# Mutating a nanobody against a DUF3892 protein

The target is a DUF3892 domain-containing protein from Hydrogenophaga: MREFEVNCVTRLSRSGGHEQLTPVGHIANHWRLTRESVIRQVESGAEAYYTLDKASGERCYIRVVRETGHPPYLRTQRAGGWTDHLLALPECGRTCELVG

The starting nanobody, numbered sequentially along its chain: EVQLQASGGGLVQPGGSLRLSCAASGITSILNLTSWYRQAPGKQREVVATITRGGTTYYQDSVEGRFTISRDMAKNTVYLQMNSLKPEDTAVYFCNALIYRNGMQFYWGQGTQVTVSS

Structure prediction before any mutation:
Amino acid sequence: MREFEVNCVTRLSRSGGHEQLTPVGHIANHWRLTRESVIRQVESGAEAYYTLDKASGERCYIRVVRETGHPPYLRTQRAGGWTDHLLALPECGRTCELVG
Amino acid sequence: EVQLQASGGGLVQPGGSLRLSCAASGITSILNLTSWYRQAPGKQREVVATITRGGTTYYQDSVEGRFTISRDMAKNTVYLQMNSLKPEDTAVYFCNALIYRNGMQFYWGQGTQVTVSS
């Protein structure tokens, strides 16, 4: 399974939570993926995406959250629990190309 | 299978120029990004320059103004023109292609050595 680091996000609203995060990407490698592309790959098992926890250096894997009556969204997880690392990431900015 | 062939490395004096080429074969899809990376001894591989499918270019700060990435669509070849070379540009240079096709697919070429020394 291919694994990719995510270190930036795009927010539809500055005040929103996880449901506002799309696309996600990698600043130095200049790519972004829509939330829908990430969901497709995570749920098929073809690709995994992670953030790096600055405090521990550990990988926090991006999971798909599905709640009845709501659109799916992305959230990170480490052993035993959800984390909010995606909300802390910087904006991808204009140097990240939307590739999928 | 997409294959990338990098060439054009060599030994040059500071202030000199080199042009690297990355020829792609086996292409059945449009390349979303093509990039040059470099890796100096004891250092991590880093992206130097990127060209998108639409022709937009991005550069690492340390090479902007000195390096130019370009492409020849008819030859499926991407170039890195390196001018005003400095000893700190010494590294193995690799080309890389990203194709988004049911996921991110990265393809790497063999490295080509660039050495800047008097």
């Amino acid at each position: 399974m291919r694994e990719f680091e995510v270190n930036c996000v795009t927010r539809l609203s500055r005040s929103g939570g996880h449901e506002q995060l799309t696309p996600v990407g990698h600043i130095a490698n200049h790519w972004r993926l829509t939330r829908e592309s990430v969901i497709r790959q995570v749920e098929s098992g073809a690709e995994a995406y992670y953030t790096l926890d600055k405090a521990s250096g550990e990988r926090c894997y991006i999971r798909v959250v599905r709640e009845t009556g709501h659109p799916p969204y992305l959230r990170t997880q480490r052993a035993g629990g959800w984390t909010d690392h995606l909300l802390a990431l910087p904006e991808c900015g204009r140097t990240c190309e939307l590739v999928g | 299978e997409v294959q990338l062939q990098a060439s054009g490395g060599g030994l040059v004096q500071p202030g000199g120029s080199l042009r690297l080429s990355c020829a792609a074969s086996g292409i059945t899809s449009i390349l979303n990004l093509t990039s040059w990376y470099r890796q100096a001894p004891g250092k991590q591989r880093e992206v130097v320059a990127t060209i998108t499918r639409g022709g937009t270019t991005y550069y690492q700060d340390s090479v902007e103004g000195r390096f130019t990435i370009s492409r020849d669509m008819a030859k499926n070849t991407v170039y890195l023109q390196m001018n005003s070379l400095k000893p700190e540009d010494t590294a193995v240079y690799f080309c890389n292609a990203l194709i988004y096709r049911n996921g991110m697919q990265f393809y790497w070429g063999q490295g080509t050595q660039v050495t800047v020394s008097s």

All structures and binding effects here are computed predictions, not measurements.

## CDR1 and CDR2 around the target's His30

Problem: The binder's Tyr58, in CDR2, rests on target His30 and Thr95. What happens on mutating tyrosine 58 to arginine?

Solution: Predicted binding is reduced. Arginine reaches the same residues, so a flat aromatic ring probably suits this surface better than a flexible, charged chain.

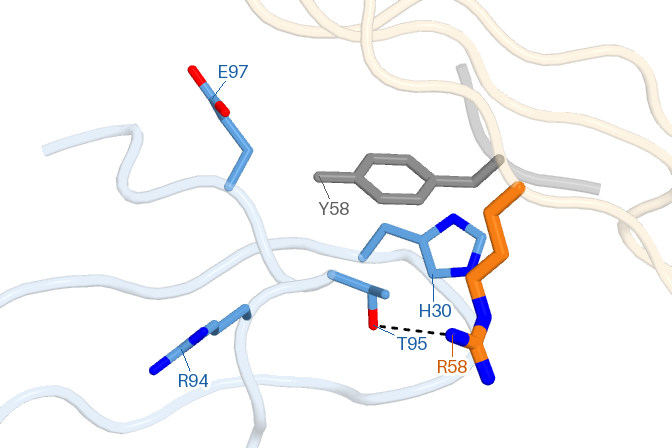
Tyrosine 58 to arginine, with the old side chain gray, the new one orange, and target His30, Arg94, Thr95 and Glu97 blue. The close-ups each come from a single predicted structure, whose polar contacts are dashed; the text counts only contacts that most of the models share.

Problem: Binder Leu33 packs against target His30, Glu97 and Val99, binder Thr50 grazes His30, and binder Asn102 hydrogen-bonds to target Gln41. What about leucine 33 to threonine, threonine 50 to valine and asparagine 102 to aspartate?

Solution: Predicted binding is essentially unchanged, and the starting sequence remains the working design. New hydrogen bonds to target Glu97 may offset lost packing on Val99 and lost bonds to Gln41 and Asn29.

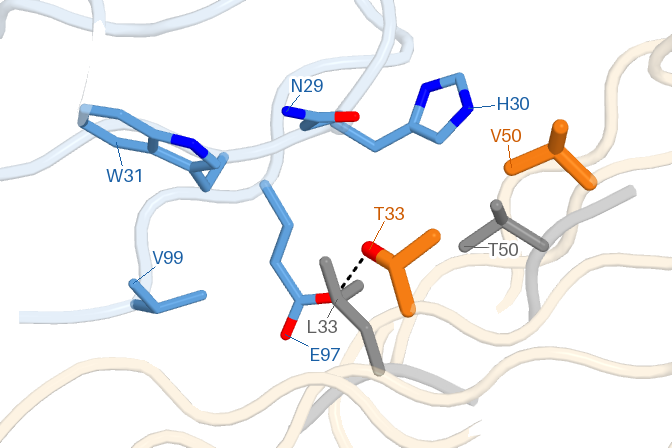
Leucine 33 to threonine and threonine 50 to valine, near target His30, Glu97 and Val99.

## CDR3, the target's strands and the supporting loops

Problem: Binder Met104 lies against target Phe4, Trp31 and Leu33, its backbone hydrogen-bonded to Arg2 and Glu47. Binder Phe106 also touches Phe4. How do methionine 104 to glutamine and phenylalanine 106 to leucine fare?

Solution: The variant is a far poorer predicted binder, with no reliable pose. A polar amide on this hydrophobic patch could be responsible, as could the missing ring.

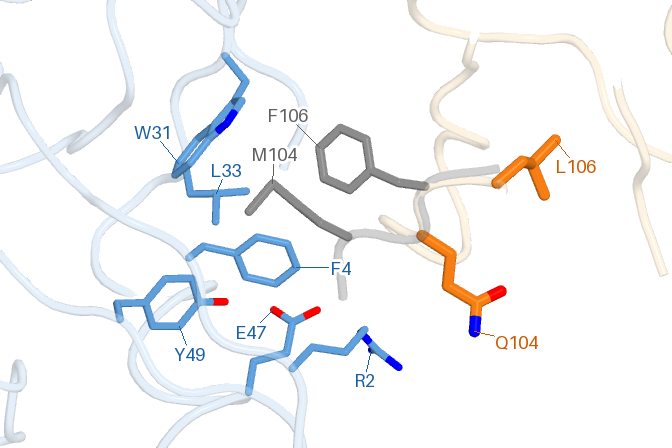
Methionine 104 to glutamine and phenylalanine 106 to leucine, overlaid on the earlier pose by target Phe4, Trp31 and Leu33.

Problem: Binder Thr52 touches target Glu97. What if threonine 52 to tyrosine accompanies methionine 104 to asparagine, on the target's Phe4 patch?

Solution: Predicted affinity decreases sharply, and the binder cannot be placed with confidence. Position 104 again turns polar, though the bulky tyrosine may also interfere.

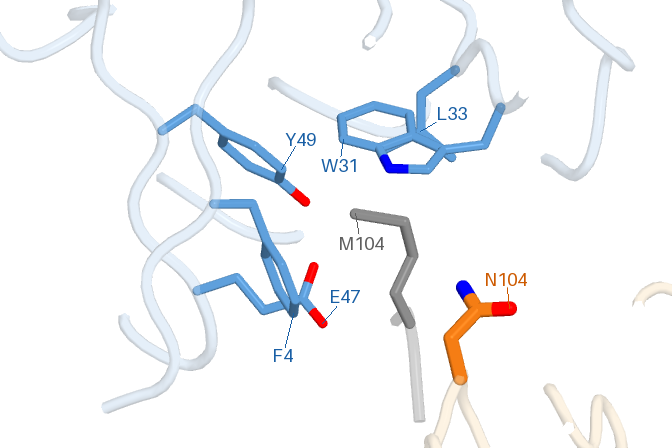
Methionine 104 to asparagine, overlaid on the earlier pose by target Phe4, Trp31 and Leu33.

Problem: The binder's Thr34, in CDR1, has no consistent contact with the target. What does threonine 34 to glutamine do?

Solution: Predicted binding is improved, and this becomes the working design. Glutamine makes no lasting contact either, so the interface offers no direct explanation.

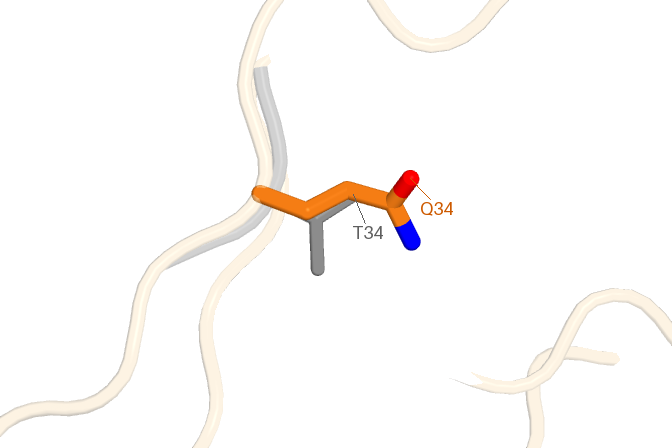
Threonine 34 to glutamine, with no target residue close enough to draw.

Problem: Binder Asn102 now only brushes target Gln41, while Met104 covers the Phe4 patch. What follows from asparagine 102 to threonine with methionine 104 to phenylalanine?

Solution: The pair is predicted to impair binding. Thr102 makes a backbone hydrogen bond to target Gln41, and Phe104 keeps methionine's contacts while also packing on Glu47. However, binder Tyr37 loses its bond to target Asn29, and binder Leu98 leaves target Val99. The rigid ring may shift the fit, but neither mutation is isolated.

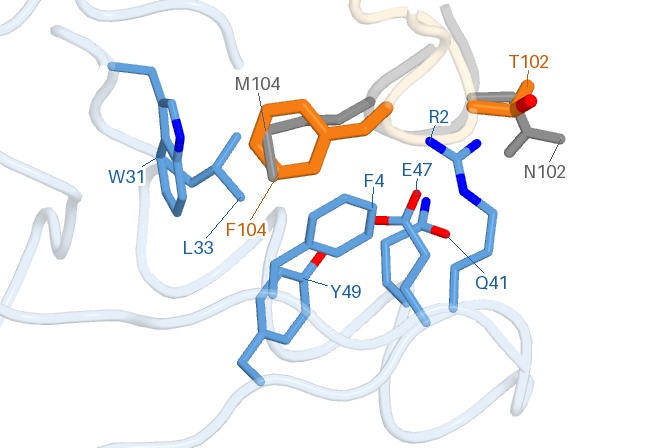
Methionine 104 to phenylalanine and asparagine 102 to threonine, near target Phe4, Trp31, Leu33 and Gln41.

Problem: Binder Arg53, in CDR2, makes no persistent target contact. What is the effect of arginine 53 to lysine?

Solution: Predicted binding is about the same, so arginine stays. Lysine keeps the positive charge and likewise finds no steady partner.

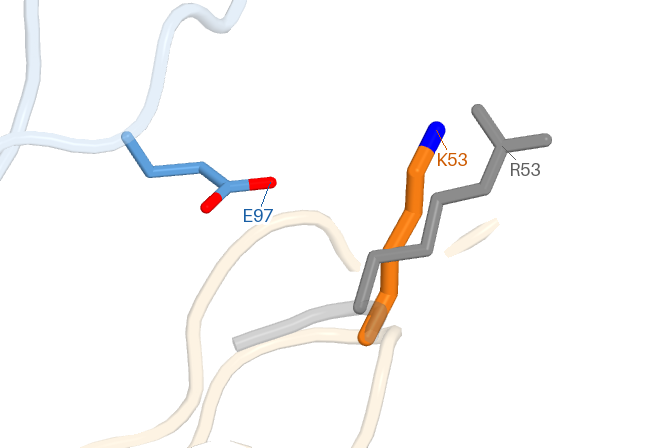
Arginine 53 to lysine, near target Glu97.

Problem: Binder Tyr100 lies across target Leu33, Val99 and Gly100, and binder Thr52 meets Glu97. What about threonine 52 to valine with tyrosine 100 to glycine?

Solution: The variant is predicted to bind far more weakly and has no dependable pose. Glycine removes a broad packing surface and may loosen CDR3, although the valine could contribute.

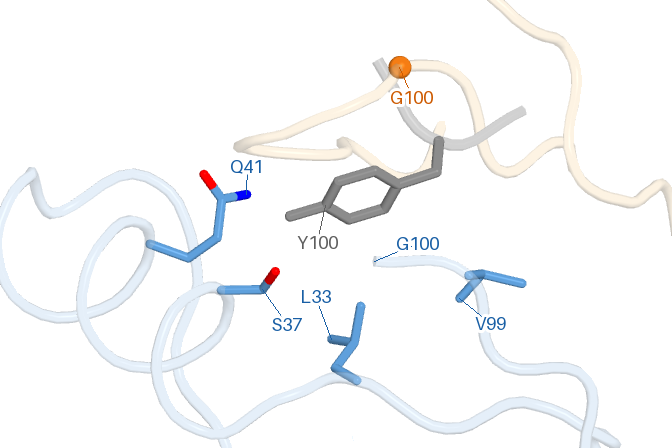
Tyrosine 100 to glycine, near target Leu33, Val99 and Gly100.

Problem: Binder Thr50 packs against target His30, and binder Leu98 and Tyr100 share target Val99. How do threonine 50 to leucine, leucine 98 to methionine and tyrosine 100 to arginine perform?

Solution: Predicted binding is greatly reduced, and no trustworthy pose emerges. Arginine seems ill suited to this nonpolar surface, but any of the three could be involved.

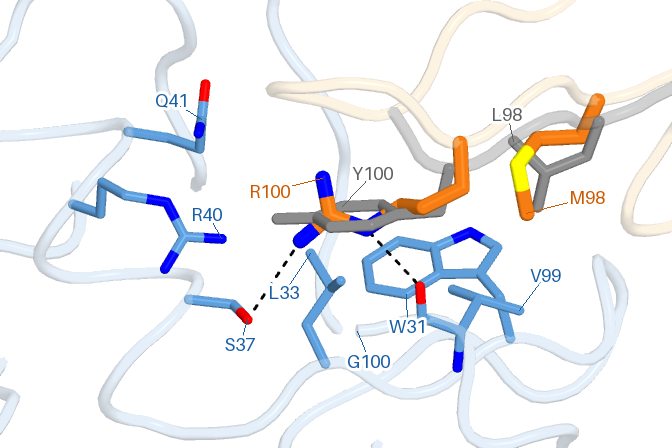
Tyrosine 100 to arginine and leucine 98 to methionine, near target Trp31, Leu33 and Val99.

Problem: Binder Met104 touches target Phe4, Trp31 and Leu33. What happens with methionine 104 to leucine alone?

Solution: Predicted affinity decreases. Leucine keeps those partners and the backbone bonds, and binder Leu98 even adds target Trp31, so the contacts do not explain the drop. Methionine's flexible, unbranched chain may simply fit more closely.

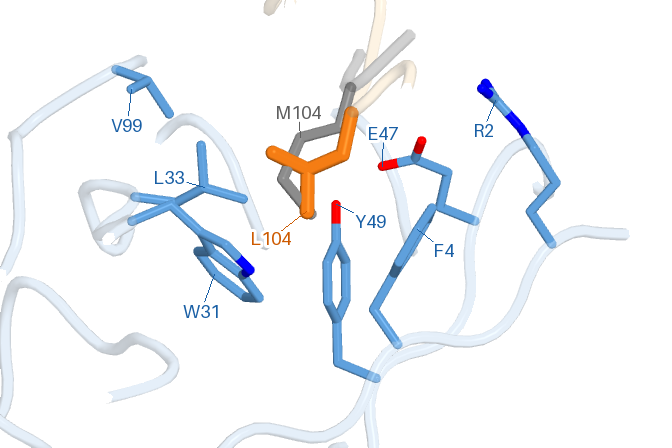
Methionine 104 to leucine, near target Phe4, Trp31 and Leu33.

Problem: Binder Tyr100 covers target Leu33, Val99 and Gly100, and binder Phe106 meets target Phe4. What comes of tyrosine 100 to phenylalanine with phenylalanine 106 to aspartate?

Solution: This is a much poorer predicted binder. Phe100 keeps tyrosine's contacts and adds target Ser37. Asp106 trades packing on Phe4 for a salt bridge to target Arg2, which loses its bond to the binder's Met104 backbone. The salt bridge may be poor compensation, though the missing tyrosine hydroxyl could matter too.

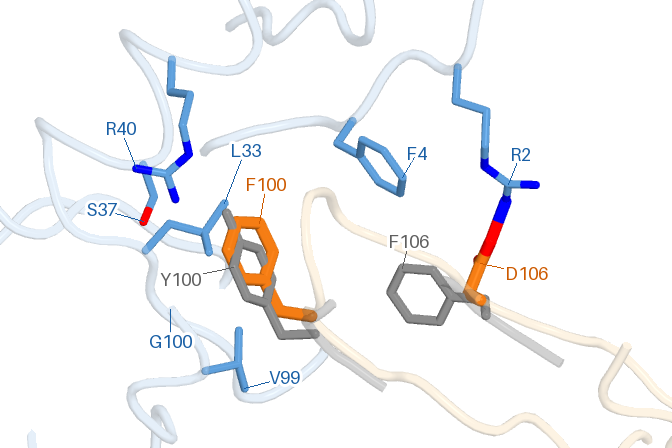
Tyrosine 100 to phenylalanine and phenylalanine 106 to aspartate, near target Arg2, Phe4, Leu33 and Val99.

Problem: Binder Leu98 sits against target Val99. What does leucine 98 to glutamate do?

Solution: It is predicted to impair binding severely, leaving the pose uncertain. Burying a charge against valine probably costs glutamate its surrounding water with little in return.

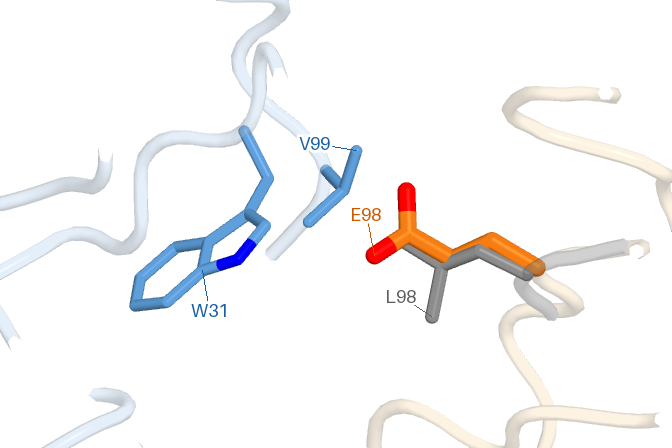
Leucine 98 to glutamate, overlaid on the earlier pose by target Trp31 and Val99.

## The target's Glu97 loop and the CDR3 side

Problem: Binder Thr52 packs against target Glu97, while binder Gln105 has no regular partner. What about threonine 52 to serine with glutamine 105 to asparagine?

Solution: Predicted affinity increases, and both mutations enter the working design. Ser52 still touches Glu97, and Asn105 hydrogen-bonds to target Arg2. Binder Tyr58 gives up a bond to the target's Arg94 backbone and now both packs against and hydrogen-bonds to Glu97. The smaller serine may make room for this, but either mutation could be responsible.

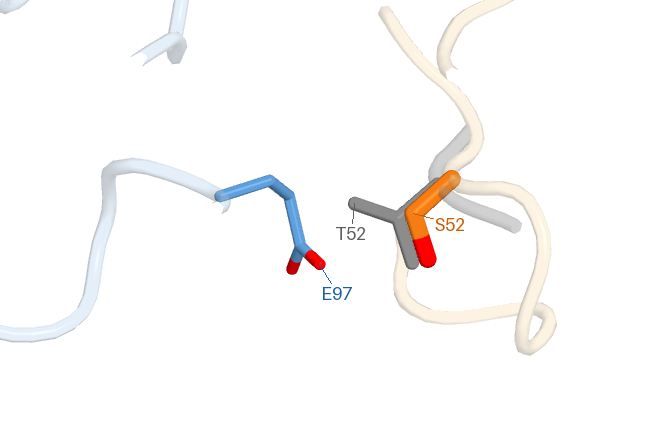
Threonine 52 to serine, beside target Glu97.

Problem: Binder Leu31 and Arg53 lack steady target contacts, and binder Thr56 just reaches target Glu97. How do leucine 31 to phenylalanine, arginine 53 to lysine and threonine 56 to asparagine fare?

Solution: The variant is a better predicted binder and becomes the working design. Asn56 hydrogen-bonds to target Glu97, while binder Asn105 loses its bond to target Arg2. Phe31 and Lys53 make no lasting contact. An amide donating to a carboxylate is a plausible source of the gain, though Asn56 is not tested alone.

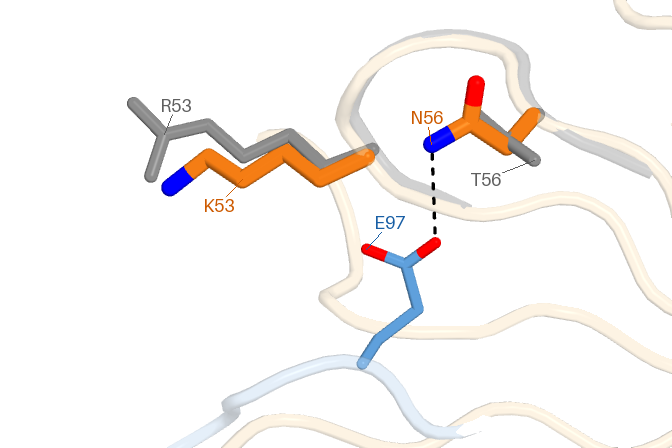
Threonine 56 to asparagine and arginine 53 to lysine, near target Glu97.

Problem: Binder Met104 now packs against target Phe4, Trp31, Leu33 and Glu47. What follows from methionine 104 to valine?

Solution: Predicted binding is sharply reduced. Valine's backbone bonds to target Arg2 and Glu47, but it packs only on Phe4. It appears too short to span the patch.

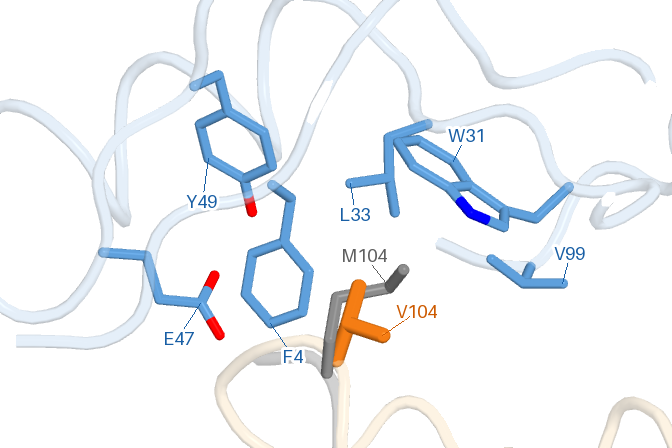
Methionine 104 to valine, near target Phe4, Trp31, Leu33 and Glu47.

Problem: Binder Tyr58 contacts target His30, Thr95 and Glu97, Asn102 bonds to target Gln41, and Phe106 touches target Phe4. What about tyrosine 58 to arginine, asparagine 102 to tryptophan and phenylalanine 106 to isoleucine?

Solution: The variant is predicted to bind much more weakly. Ile106 still meets target Phe4, but Arg58 keeps only Thr95, Trp102 merely skims Arg2 and Gln41, and binder Asn56 lets go of Glu97. Arg58 lowered predicted binding by itself earlier, so it likely explains part of the loss.

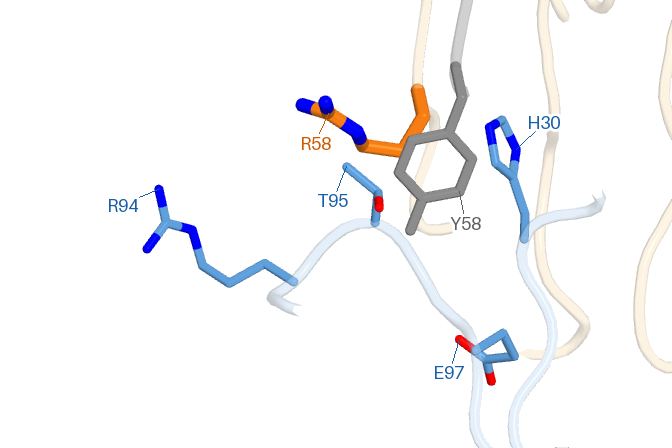
Tyrosine 58 to arginine, near target His30, Thr95 and Glu97.

Problem: Binder Tyr58 rests on target His30, Thr95 and Glu97, and Tyr100 on target Leu33, Val99 and Gly100. What happens with tyrosine 58 to aspartate and tyrosine 100 to alanine?

Solution: Predicted affinity decreases steeply, and no convincing pose remains. Both rings are gone, and aspartate may also repel target Glu97.

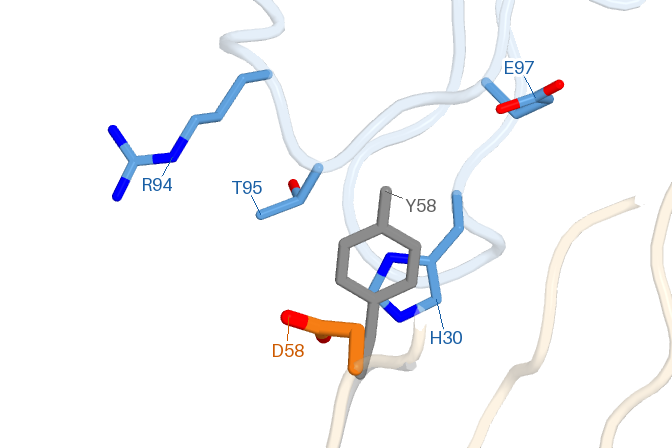
Tyrosine 58 to aspartate, near target His30, Thr95 and Glu97.

Problem: Binder Ser52 touches target Glu97, and binder Tyr100 covers target Leu33, Val99 and Gly100. How does serine 52 to glutamine with tyrosine 100 to phenylalanine turn out?

Solution: Predicted binding is greatly reduced. Phe100 again keeps its packing and adds target Ser37. Gln52 bonds to the target's Thr95 backbone, but binder Asn56 and Tyr58 both lose their hydrogen bonds to Glu97. Glutamine may crowd that site, although Phe100, present in both this and an earlier large predicted drop, is also suspect.

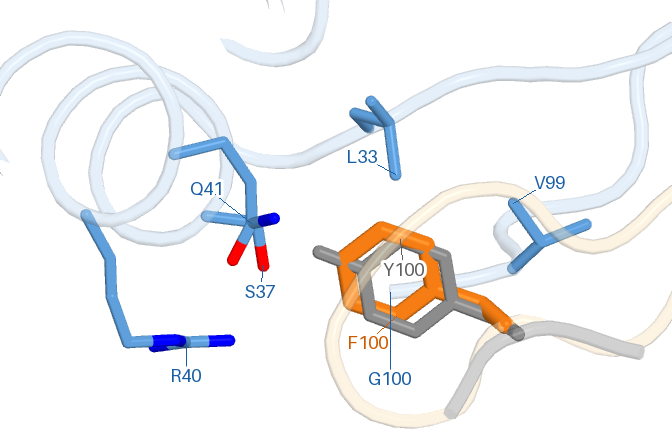
Tyrosine 100 to phenylalanine, near target Leu33, Ser37, Val99 and Gly100.

## The whole interface

The best design carries Phe31, Gln34, Ser52, Lys53, Asn56 and Asn105. It is a far better predicted binder than the start, with a confidently modelled interface.

Its sequence is: EVQLQASGGGLVQPGGSLRLSCAASGITSIFNLQSWYRQAPGKQREVVATISKGGNTYYQDSVEGRFTISRDMAKNTVYLQMNSLKPEDTAVYFCNALIYRNGMNFYWGQGTQVTVSS

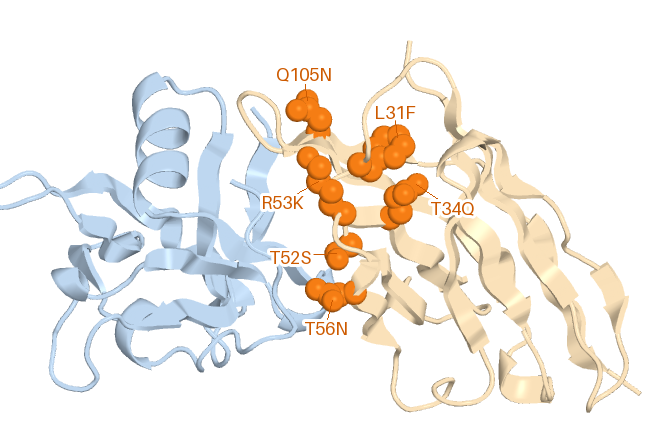
The final complex, with the target pale blue, the binder pale orange and the mutated side chains as orange spheres.

On the CDR3 side, the predictions favor hydrophobic packing. Binder Met104 spans target Phe4, Trp31 and Leu33, and leucine and valine are both poorer substitutes. Binder Leu98 and Tyr100 cover target Val99, and Phe106 meets Phe4. Every variant replacing Tyr100 or Phe106 is predicted to bind far more weakly, though each includes other mutations.

Around target Glu97, the predictions favor a small side chain at binder position 52, a hydrogen-bond donor such as Asn56, and Tyr58, which offers both a ring for His30 and a hydroxyl for Glu97. Gln34 is also favored, for reasons the contacts leave open.

The predictions argue against a negative charge at binder position 98, arginine at 58 and short or branched side chains at 104. Less certainly, they also disfavor polar residues at 104 and large ones at 52.